# Nanobody mutations at a helical face of acyl carrier protein

A phenylalanine on one of the target's helices was the most distinctive residue of this site, which also contained aliphatic side chains and several acidic ones. The target was an acyl carrier protein from Gammaproteobacteria, and the binder was a nanobody (VHH). All structures were modeled, and every verdict on binding was a prediction drawn from them, not a measurement.

Target sequence: MTISFENLQGDLAEILDVKVTEVTADTELTGSEHWDSFAMLSAVALVTQYTEKQVTLGDLSHLATINDFISLLKKLKES

Starting nanobody: QVQLVESGGGLVQPGRSLRLSCAASGYSRSIVVAAWYRQAPGKQRELVASILGSSGTNYADSVKGRFTISRDNGKNTVYLQMNSLKPEDTAVYYCNVLLGLYWGQGTQVTVSS

Predicted structure:
Amino acid sequence: MTISFENLQGDLAEILDVKVTEVTADTELTGSEHWDSFAMLSAVALVTQYTEKQVTLGDLSHLATINDFISLLKKLKES
Amino acid sequence: QVQLVESGGGLVQPGRSLRLSCAASGYSRSIVVAAWYRQAPGKQRELVASILGSSGTNYADSVKGRFTISRDNGKNTVYLQMNSLKPEDTAVYYCNVLLGLYWGQGTQVTVSS
Repeated sequence: MTISFENLQGDLAEILDVKVTEVTADTELTGSEHWDSFAMLSAVALVTQYTEKQVTLGDLSHLATINDFISLLKKLKES
Repeated sequence: QVQLVESGGGLVQPGRSLRLSCAASGYSRSIVVAAWYRQAPGKQRELVASILGSSGTNYADSVKGRFTISRDNGKNTVYLQMNSLKPEDTAVYYCNVLLGLYWGQGTQVTVSS
């Protein structure tokens, strides 16, 4: 499955509980009330779907933006 | 505070259908990741079906083509449609959300032959 903002935008909007049109690569994660432990658990499942690898909440808790999340996915898929 | 309530279980004859529901209360977001598990007497709990977002579904081989997991848009409800039921499907069915963070109490499905 191709890792791109366009492919991830819909699922990330649902995970963050925001409108798809409000989601950009610069959308804040850490510091946002929407990036809570529930969102991060859903994101763990999303990481596994794209990379077949598991991450912890700790791995996700320091991501600043959606672009950082995309970079993490790309890094995991190449290792 | 989050509670999951399963419903739709019962006693049915082989070949019939049931639809299980899992309703979340105290959870203000859409259910994005959910699963159904089942546990028969004396056996380990096994994954039946899982769903992630709009297109990420997975099924145990024993239920592929007979069971369908789905979500209700705009509601915190997850479904399991069970067709062509067999005695081997007899079990307590549990839903969970958020990779097992919350579990329901279970609903009994009995397929009597």

Residues were numbered sequentially along each chain, not by an antibody scheme. All mutations were in the binder, and each candidate was built on the running best and compared with it.

## 1. Gly53Phe

Gly53 in CDR2 only grazed target Asp11 and Glu14. Phenylalanine here was disfavored by the calculation. The ring reached target Asp11, Ile15, Ala45 and Leu46, but binder Val32 lost target Ile15 and binder Leu52 lost target Leu46. It may have displaced existing packing more than it added to it.

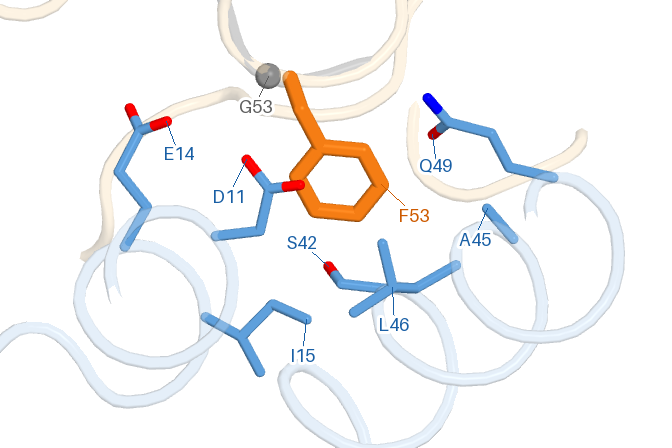
Gly53Phe, with the old residue in gray, the new side chain in orange, and target Asp11, Glu14, Ile15, Ser42, Ala45, Leu46 and Gln49 in blue. Throughout, dashed lines are the polar contacts of just the one model drawn; the description keeps to bonds found in a majority of the models.

## 2. Val32Phe

Val32 in CDR1 rested against target Glu14 and Ile15. Predicted affinity was higher with phenylalanine, and this candidate became the running best. The ring kept both contacts and added target Asp11, Ser42 and Leu46, probably filling space between two helices that valine could not span. Binder Ser30 gained a hydrogen bond to target Glu14, while binder Val33 gave up target Ser42.

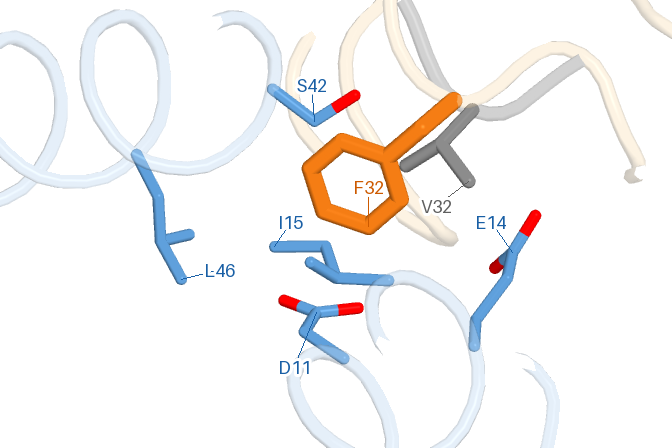
Val32Phe beside target Asp11, Glu14, Ile15, Ser42 and Leu46.

## 3. Leu52Phe

Leu52 in CDR2 lay against target Ala45, Leu46 and Gln49. The candidate scored below the running best. Phe52 kept the latter two contacts but lost Ala45, suggesting that a rigid ring fitted this surface less well.

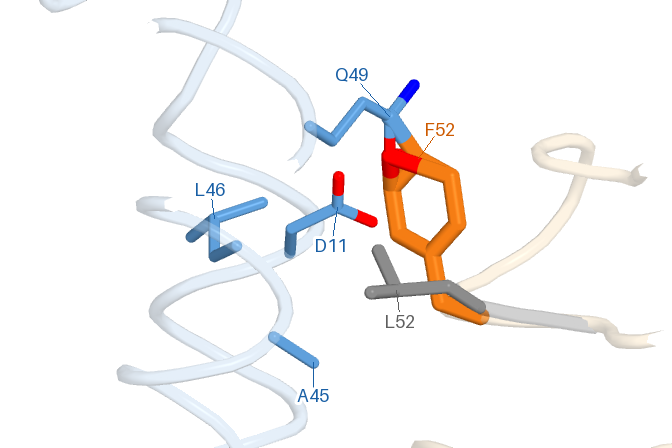
Leu52Phe with target Asp11, Ala45, Leu46 and Gln49.

## 4. Arg29Tyr+Ile31His

In CDR1, Arg29 formed a salt bridge with target Asp36, touched Asp17 and hydrogen-bonded to the backbone of Ile15 and His34. Binder Ile31 hardly met target Glu14. The pair produced a large predicted loss, and the nanobody could not be placed reliably. Removing a positive charge from these acidic surroundings was a plausible cause, although neither mutation was tested alone.

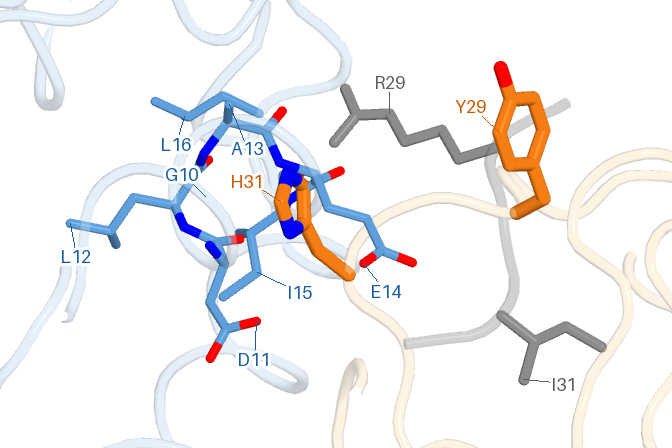
Arg29Tyr+Ile31His laid onto the earlier design's pose, with target residues Gly10 through Leu16.

## 5. Tyr27Leu+Leu98Phe

Tyr27 in CDR1 and Leu98 in CDR3 both contacted target Phe38. The calculation favored the combination, and both mutations were carried forward. Leu27 stayed on that ring, while Phe98 covered target Phe38 and Leu41. Binder Arg29 also reached Phe38 but lost its hydrogen bond to the target His34 backbone. Closer enclosure of the target's ring may have helped, though the credit could not be assigned to either mutation.

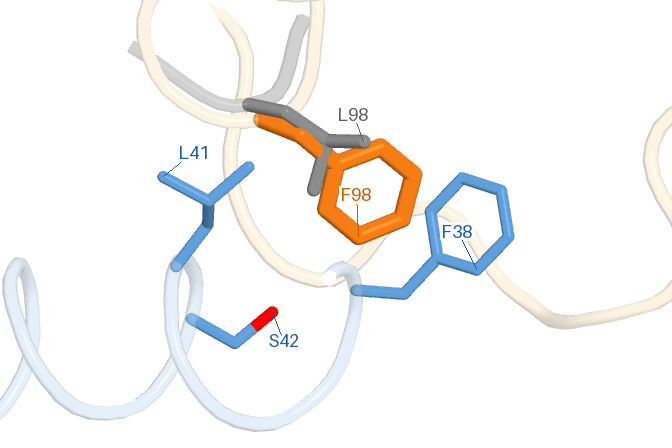
Leu98Phe next to target Phe38, Leu41 and Ser42.

## 6. Leu52Thr

Leu52 still touched target Ala45, Leu46 and Gln49. Threonine was predicted to be beneficial and entered the running best. It kept all of those contacts, and binder Ser54 gained a backbone hydrogen bond to target Asp11. A smaller residue perhaps let CDR2 settle closer, which would also fit the loss with phenylalanine here.

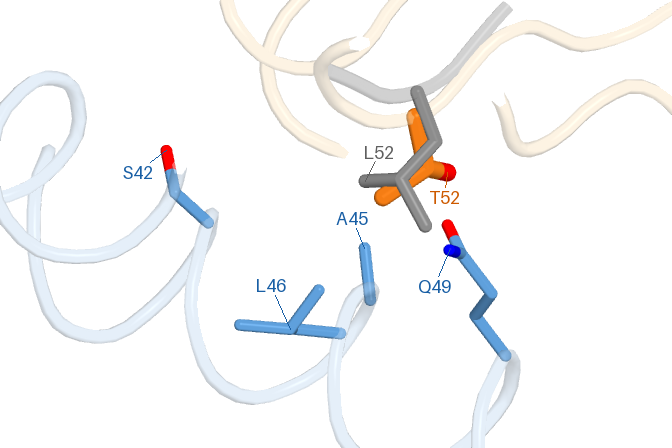
Leu52Thr facing target Ser42, Ala45, Leu46 and Gln49.

## 7. Gly53Ala

Gly53 now made only glancing contact with target Asp11. Predicted affinity was much lower with alanine. Ala53 merely brushed target Asp11 and Glu14, while the binder lost the Ser30 hydrogen bond to Glu14, the Ser54 backbone bond to Asp11 and the Thr52 contact with target Gln49. Both replacements of this glycine disturbed neighbors, suggesting that the loop needed its small size or backbone freedom.

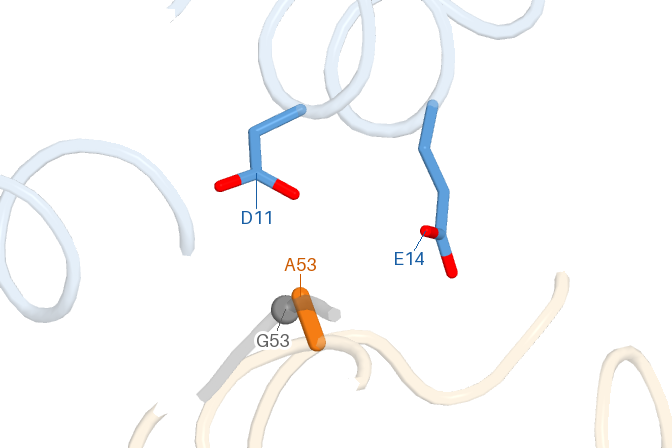
Gly53Ala near target Asp11 and Glu14.

## 8. Ser30Glu+Phe32Leu

Ser30 touched and hydrogen-bonded to target Glu14, and binder Phe32 spanned target Asp11, Glu14, Ile15, Ser42 and Leu46. This candidate scored far below the running best. No trustworthy pose emerged, so new contacts were unknown. Glutamate may have been repelled by Glu14, and leucine may have underfilled the ring's space.

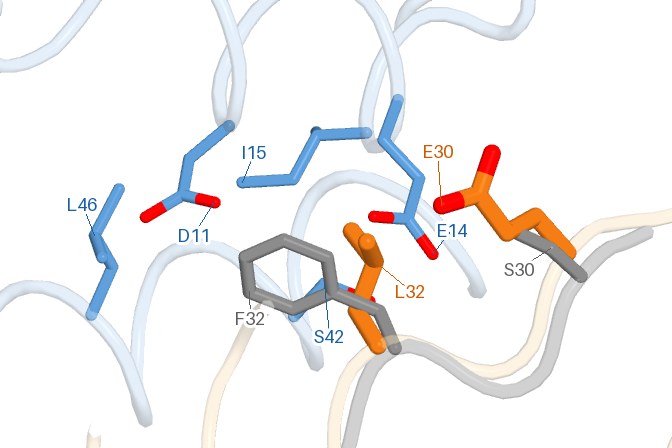
Ser30Glu+Phe32Leu superimposed on the earlier design's pose, with target Asp11, Glu14, Ile15, Ser42 and Leu46.

## 9. Phe32Ile

Phe32, bridging the target helices that carried Ile15 and Leu46, was this time mutated alone. Isoleucine was predicted to be strongly deleterious. It kept target Asp11, Glu14, Ile15 and Ser42 but fell short of Leu46. Binder Thr52 lost target Gln49, although binder Val33 regained Ser42. Hydrophobicity apparently could not substitute for the ring's reach and flat shape.

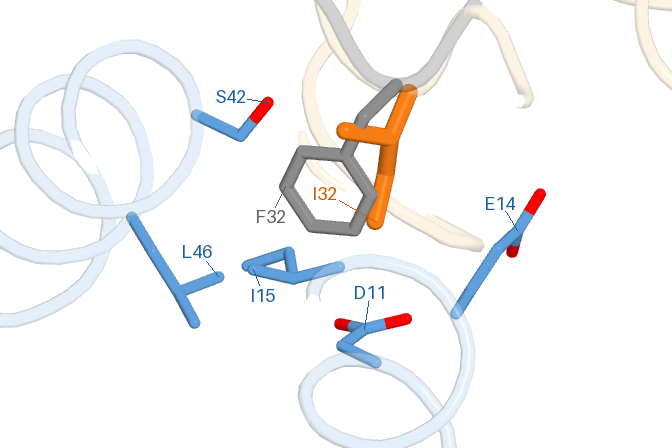
Phe32Ile among target Asp11, Glu14, Ile15, Ser42 and Leu46.

## 10. Phe98Met

Phe98 sat against target Phe38 and Leu41. Methionine was predicted to be neutral, so phenylalanine stayed. Met98 held both contacts and added target Ser42, but binder Leu101 and Tyr102 lost Phe38, and binder Thr52 lost target Leu46. These changes may have roughly canceled.

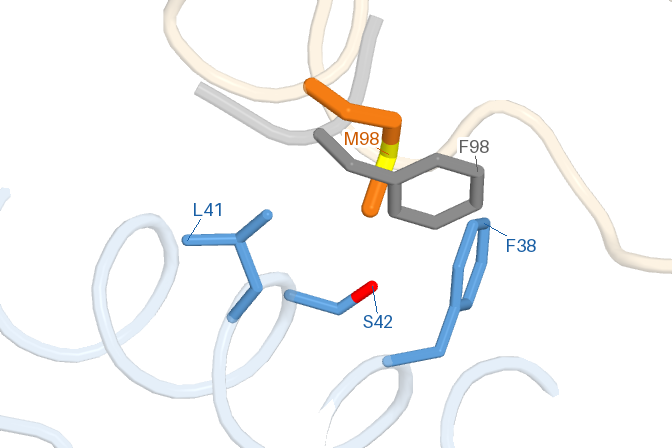
Phe98Met with target Phe38, Leu41 and Ser42.

## 11. Val33Thr

Val33 in CDR1 contacted target Ala45. Despite its similar shape, threonine brought a large predicted loss. It still touched Ala45, but binder Ser30 lost both its packing and its hydrogen bond with target Glu14. A hydroxyl in this nonpolar spot may have been costly to bury and shifted the loop.

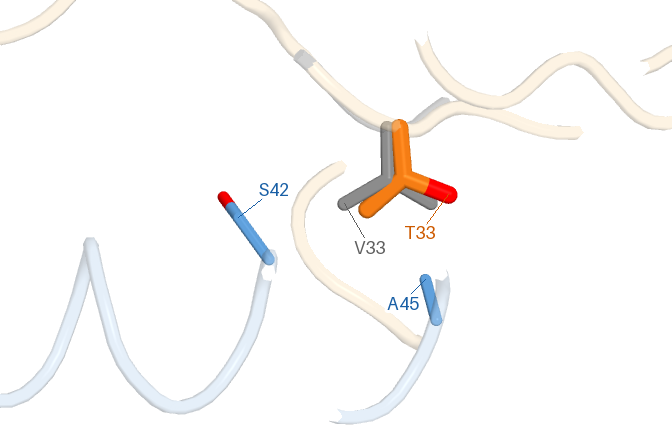
Val33Thr beside target Ser42 and Ala45.

## 12. Ser28Arg

Ser28 in CDR1 lay at the fringe, scarcely touching target Asp17. Predicted affinity was essentially unchanged, and the mutation was not kept. Arg28 made equally little contact and formed no salt bridge, so its charge probably went unused. Binder Thr52 lost target Leu46 without evident cost.

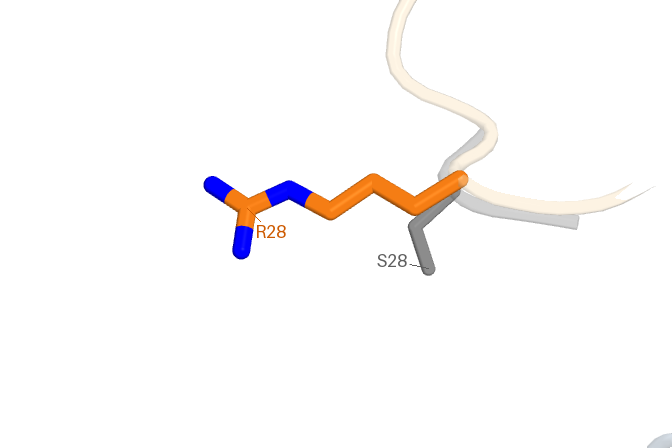
Ser28Arg, with no target residue close enough to be drawn.

## 13. Ser28Lys+Phe32Ile

Ser28 skimmed target Asp17, whereas binder Phe32 contacted target Asp11, Glu14, Ile15, Ser42 and Leu46. The calculation strongly disfavored the pair. Lys28 remained peripheral, and Ile32 missed both Ser42 and Leu46. Again binder Val33 picked up Ser42 and binder Thr52 lost target Gln49. Phe32Ile had caused a large loss alone, making it the likely cause here.

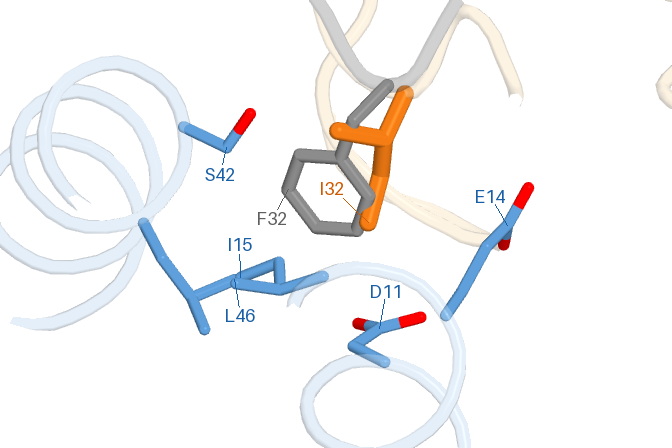
Phe32Ile with target Asp11, Glu14, Ile15, Ser42 and Leu46.

## 14. Ser30His+Phe32Arg

Ser30 supplied a hydrogen bond to target Glu14, and binder Phe32 covered the patch around target Ile15 and Leu46. Predicted affinity was far lower, and the model gave no dependable placement. Arginine might have suited the nearby acids but probably not those nonpolar side chains. Its effect could not be separated from that of histidine.

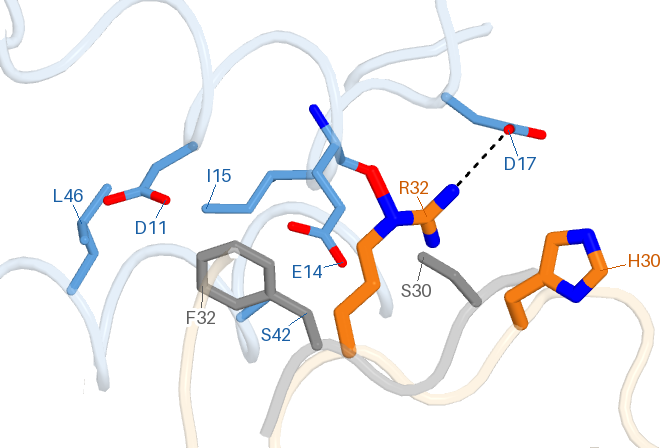
Ser30His+Phe32Arg with target Asp11, Glu14, Ile15, Asp17, Ser42 and Leu46.

## 15. Tyr102Asn

Tyr102 in CDR3 leaned on target Phe38. The asparagine candidate scored far below the running best. Asn102 had no stable target contact, and binder Phe98, Leu99 and Ser30 lost packing with target Leu41, Val44 and Glu14, respectively. Binder Arg29 regained its bond to the target His34 backbone. Tyrosine may have both covered Phe38 and braced CDR3.

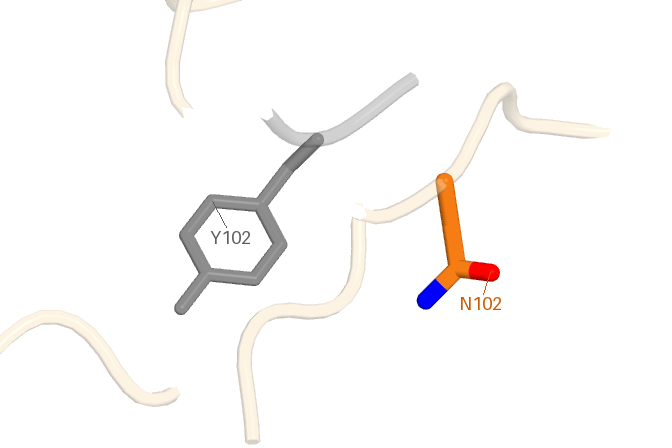
Tyr102Asn, with the old binder laid onto the new pose and no target residue near enough to draw.

## 16. Ser54Ala

Ser54 in CDR2 hydrogen-bonded to target Asp11 through both backbone and side chain. Alanine scored about level with the running best and was not adopted. The backbone bond survived, although binder Thr52 lost target Gln49. The serine hydroxyl therefore seemed dispensable.

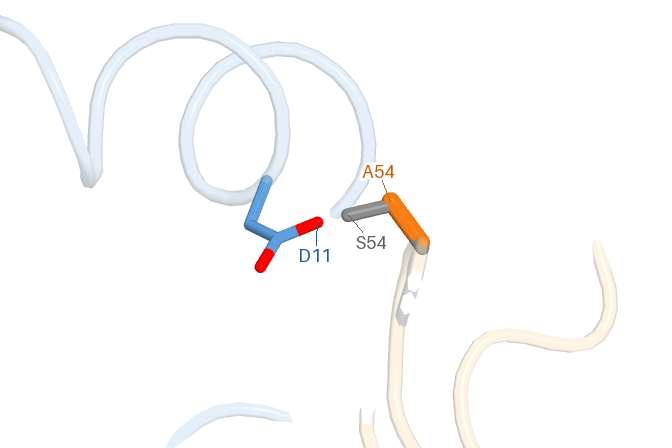
Ser54Ala next to target Asp11.

## 17. Leu27Asp+Tyr102Arg

Leu27 and Tyr102 both lay against target Phe38. Their joint replacement was predicted to be highly deleterious. Neither new residue held a lasting target contact, and the nanobody adopted a different pose. Charged side chains were probably poor substitutes for the packing around that ring, though their separate effects were unresolved.

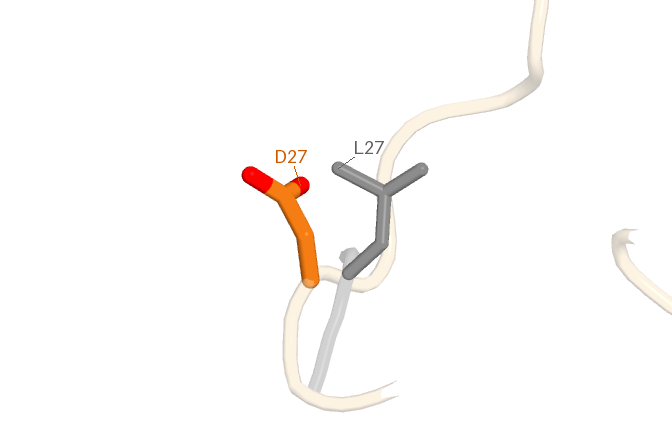
Leu27Asp, with the old binder laid onto the new pose and no target residue within drawing range.

## The final design

Candidate 6 was the overall best, carrying Tyr27Leu+Val32Phe+Leu52Thr+Leu98Phe. Its predicted affinity was far higher than that of the starting nanobody, and its interface was modeled with confidence.

Final nanobody: QVQLVESGGGLVQPGRSLRLSCAASGLSRSIFVAAWYRQAPGKQRELVASITGSSGTNYADSVKGRFTISRDNGKNTVYLQMNSLKPEDTAVYYCNVFLGLYWGQGTQVTVSS

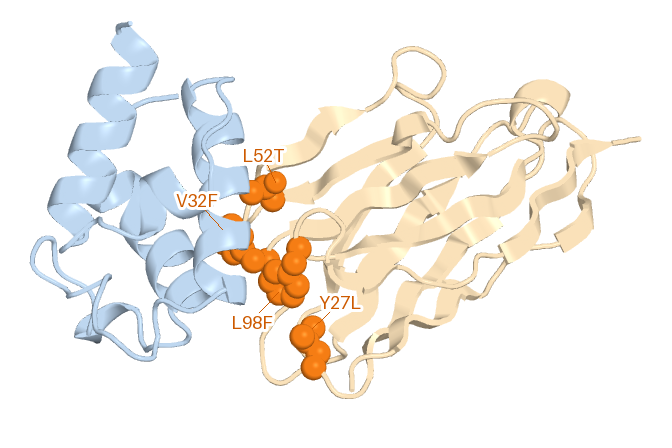
The final complex, with the target in pale blue, the binder in pale orange and the side chains that differed from the start as orange spheres.

## What this target wanted from a binder

The predictions favored hydrophobic and aromatic cover around target Phe38 and Leu41, supplied by binder Leu27, Phe98, Leu99, Leu101 and Tyr102. Methionine served about equally well at position 98. Between target Ile15 and Leu46, they favored a phenylalanine ring at binder position 32, supported by nonpolar Val33, compact Thr52 and Gly53.

The favored design met the target's acids with polar partners. Binder Arg29 paired with target Asp36, the binder Ser54 backbone bonded to target Asp11, and binder Ser30 joined the unmutated framework residues Arg71 and Asn73 around target Glu14. Arginine at binder position 28 and alanine at 54 made little predicted difference.

The calculation argued against aliphatic residues at binder position 32, a hydroxyl at 33, an aromatic ring at 52, a side chain at 53, and small polar or charged replacements around target Phe38. Candidates that replaced binder Arg29 or Ser30 were also strongly disfavored, though each carried a second mutation.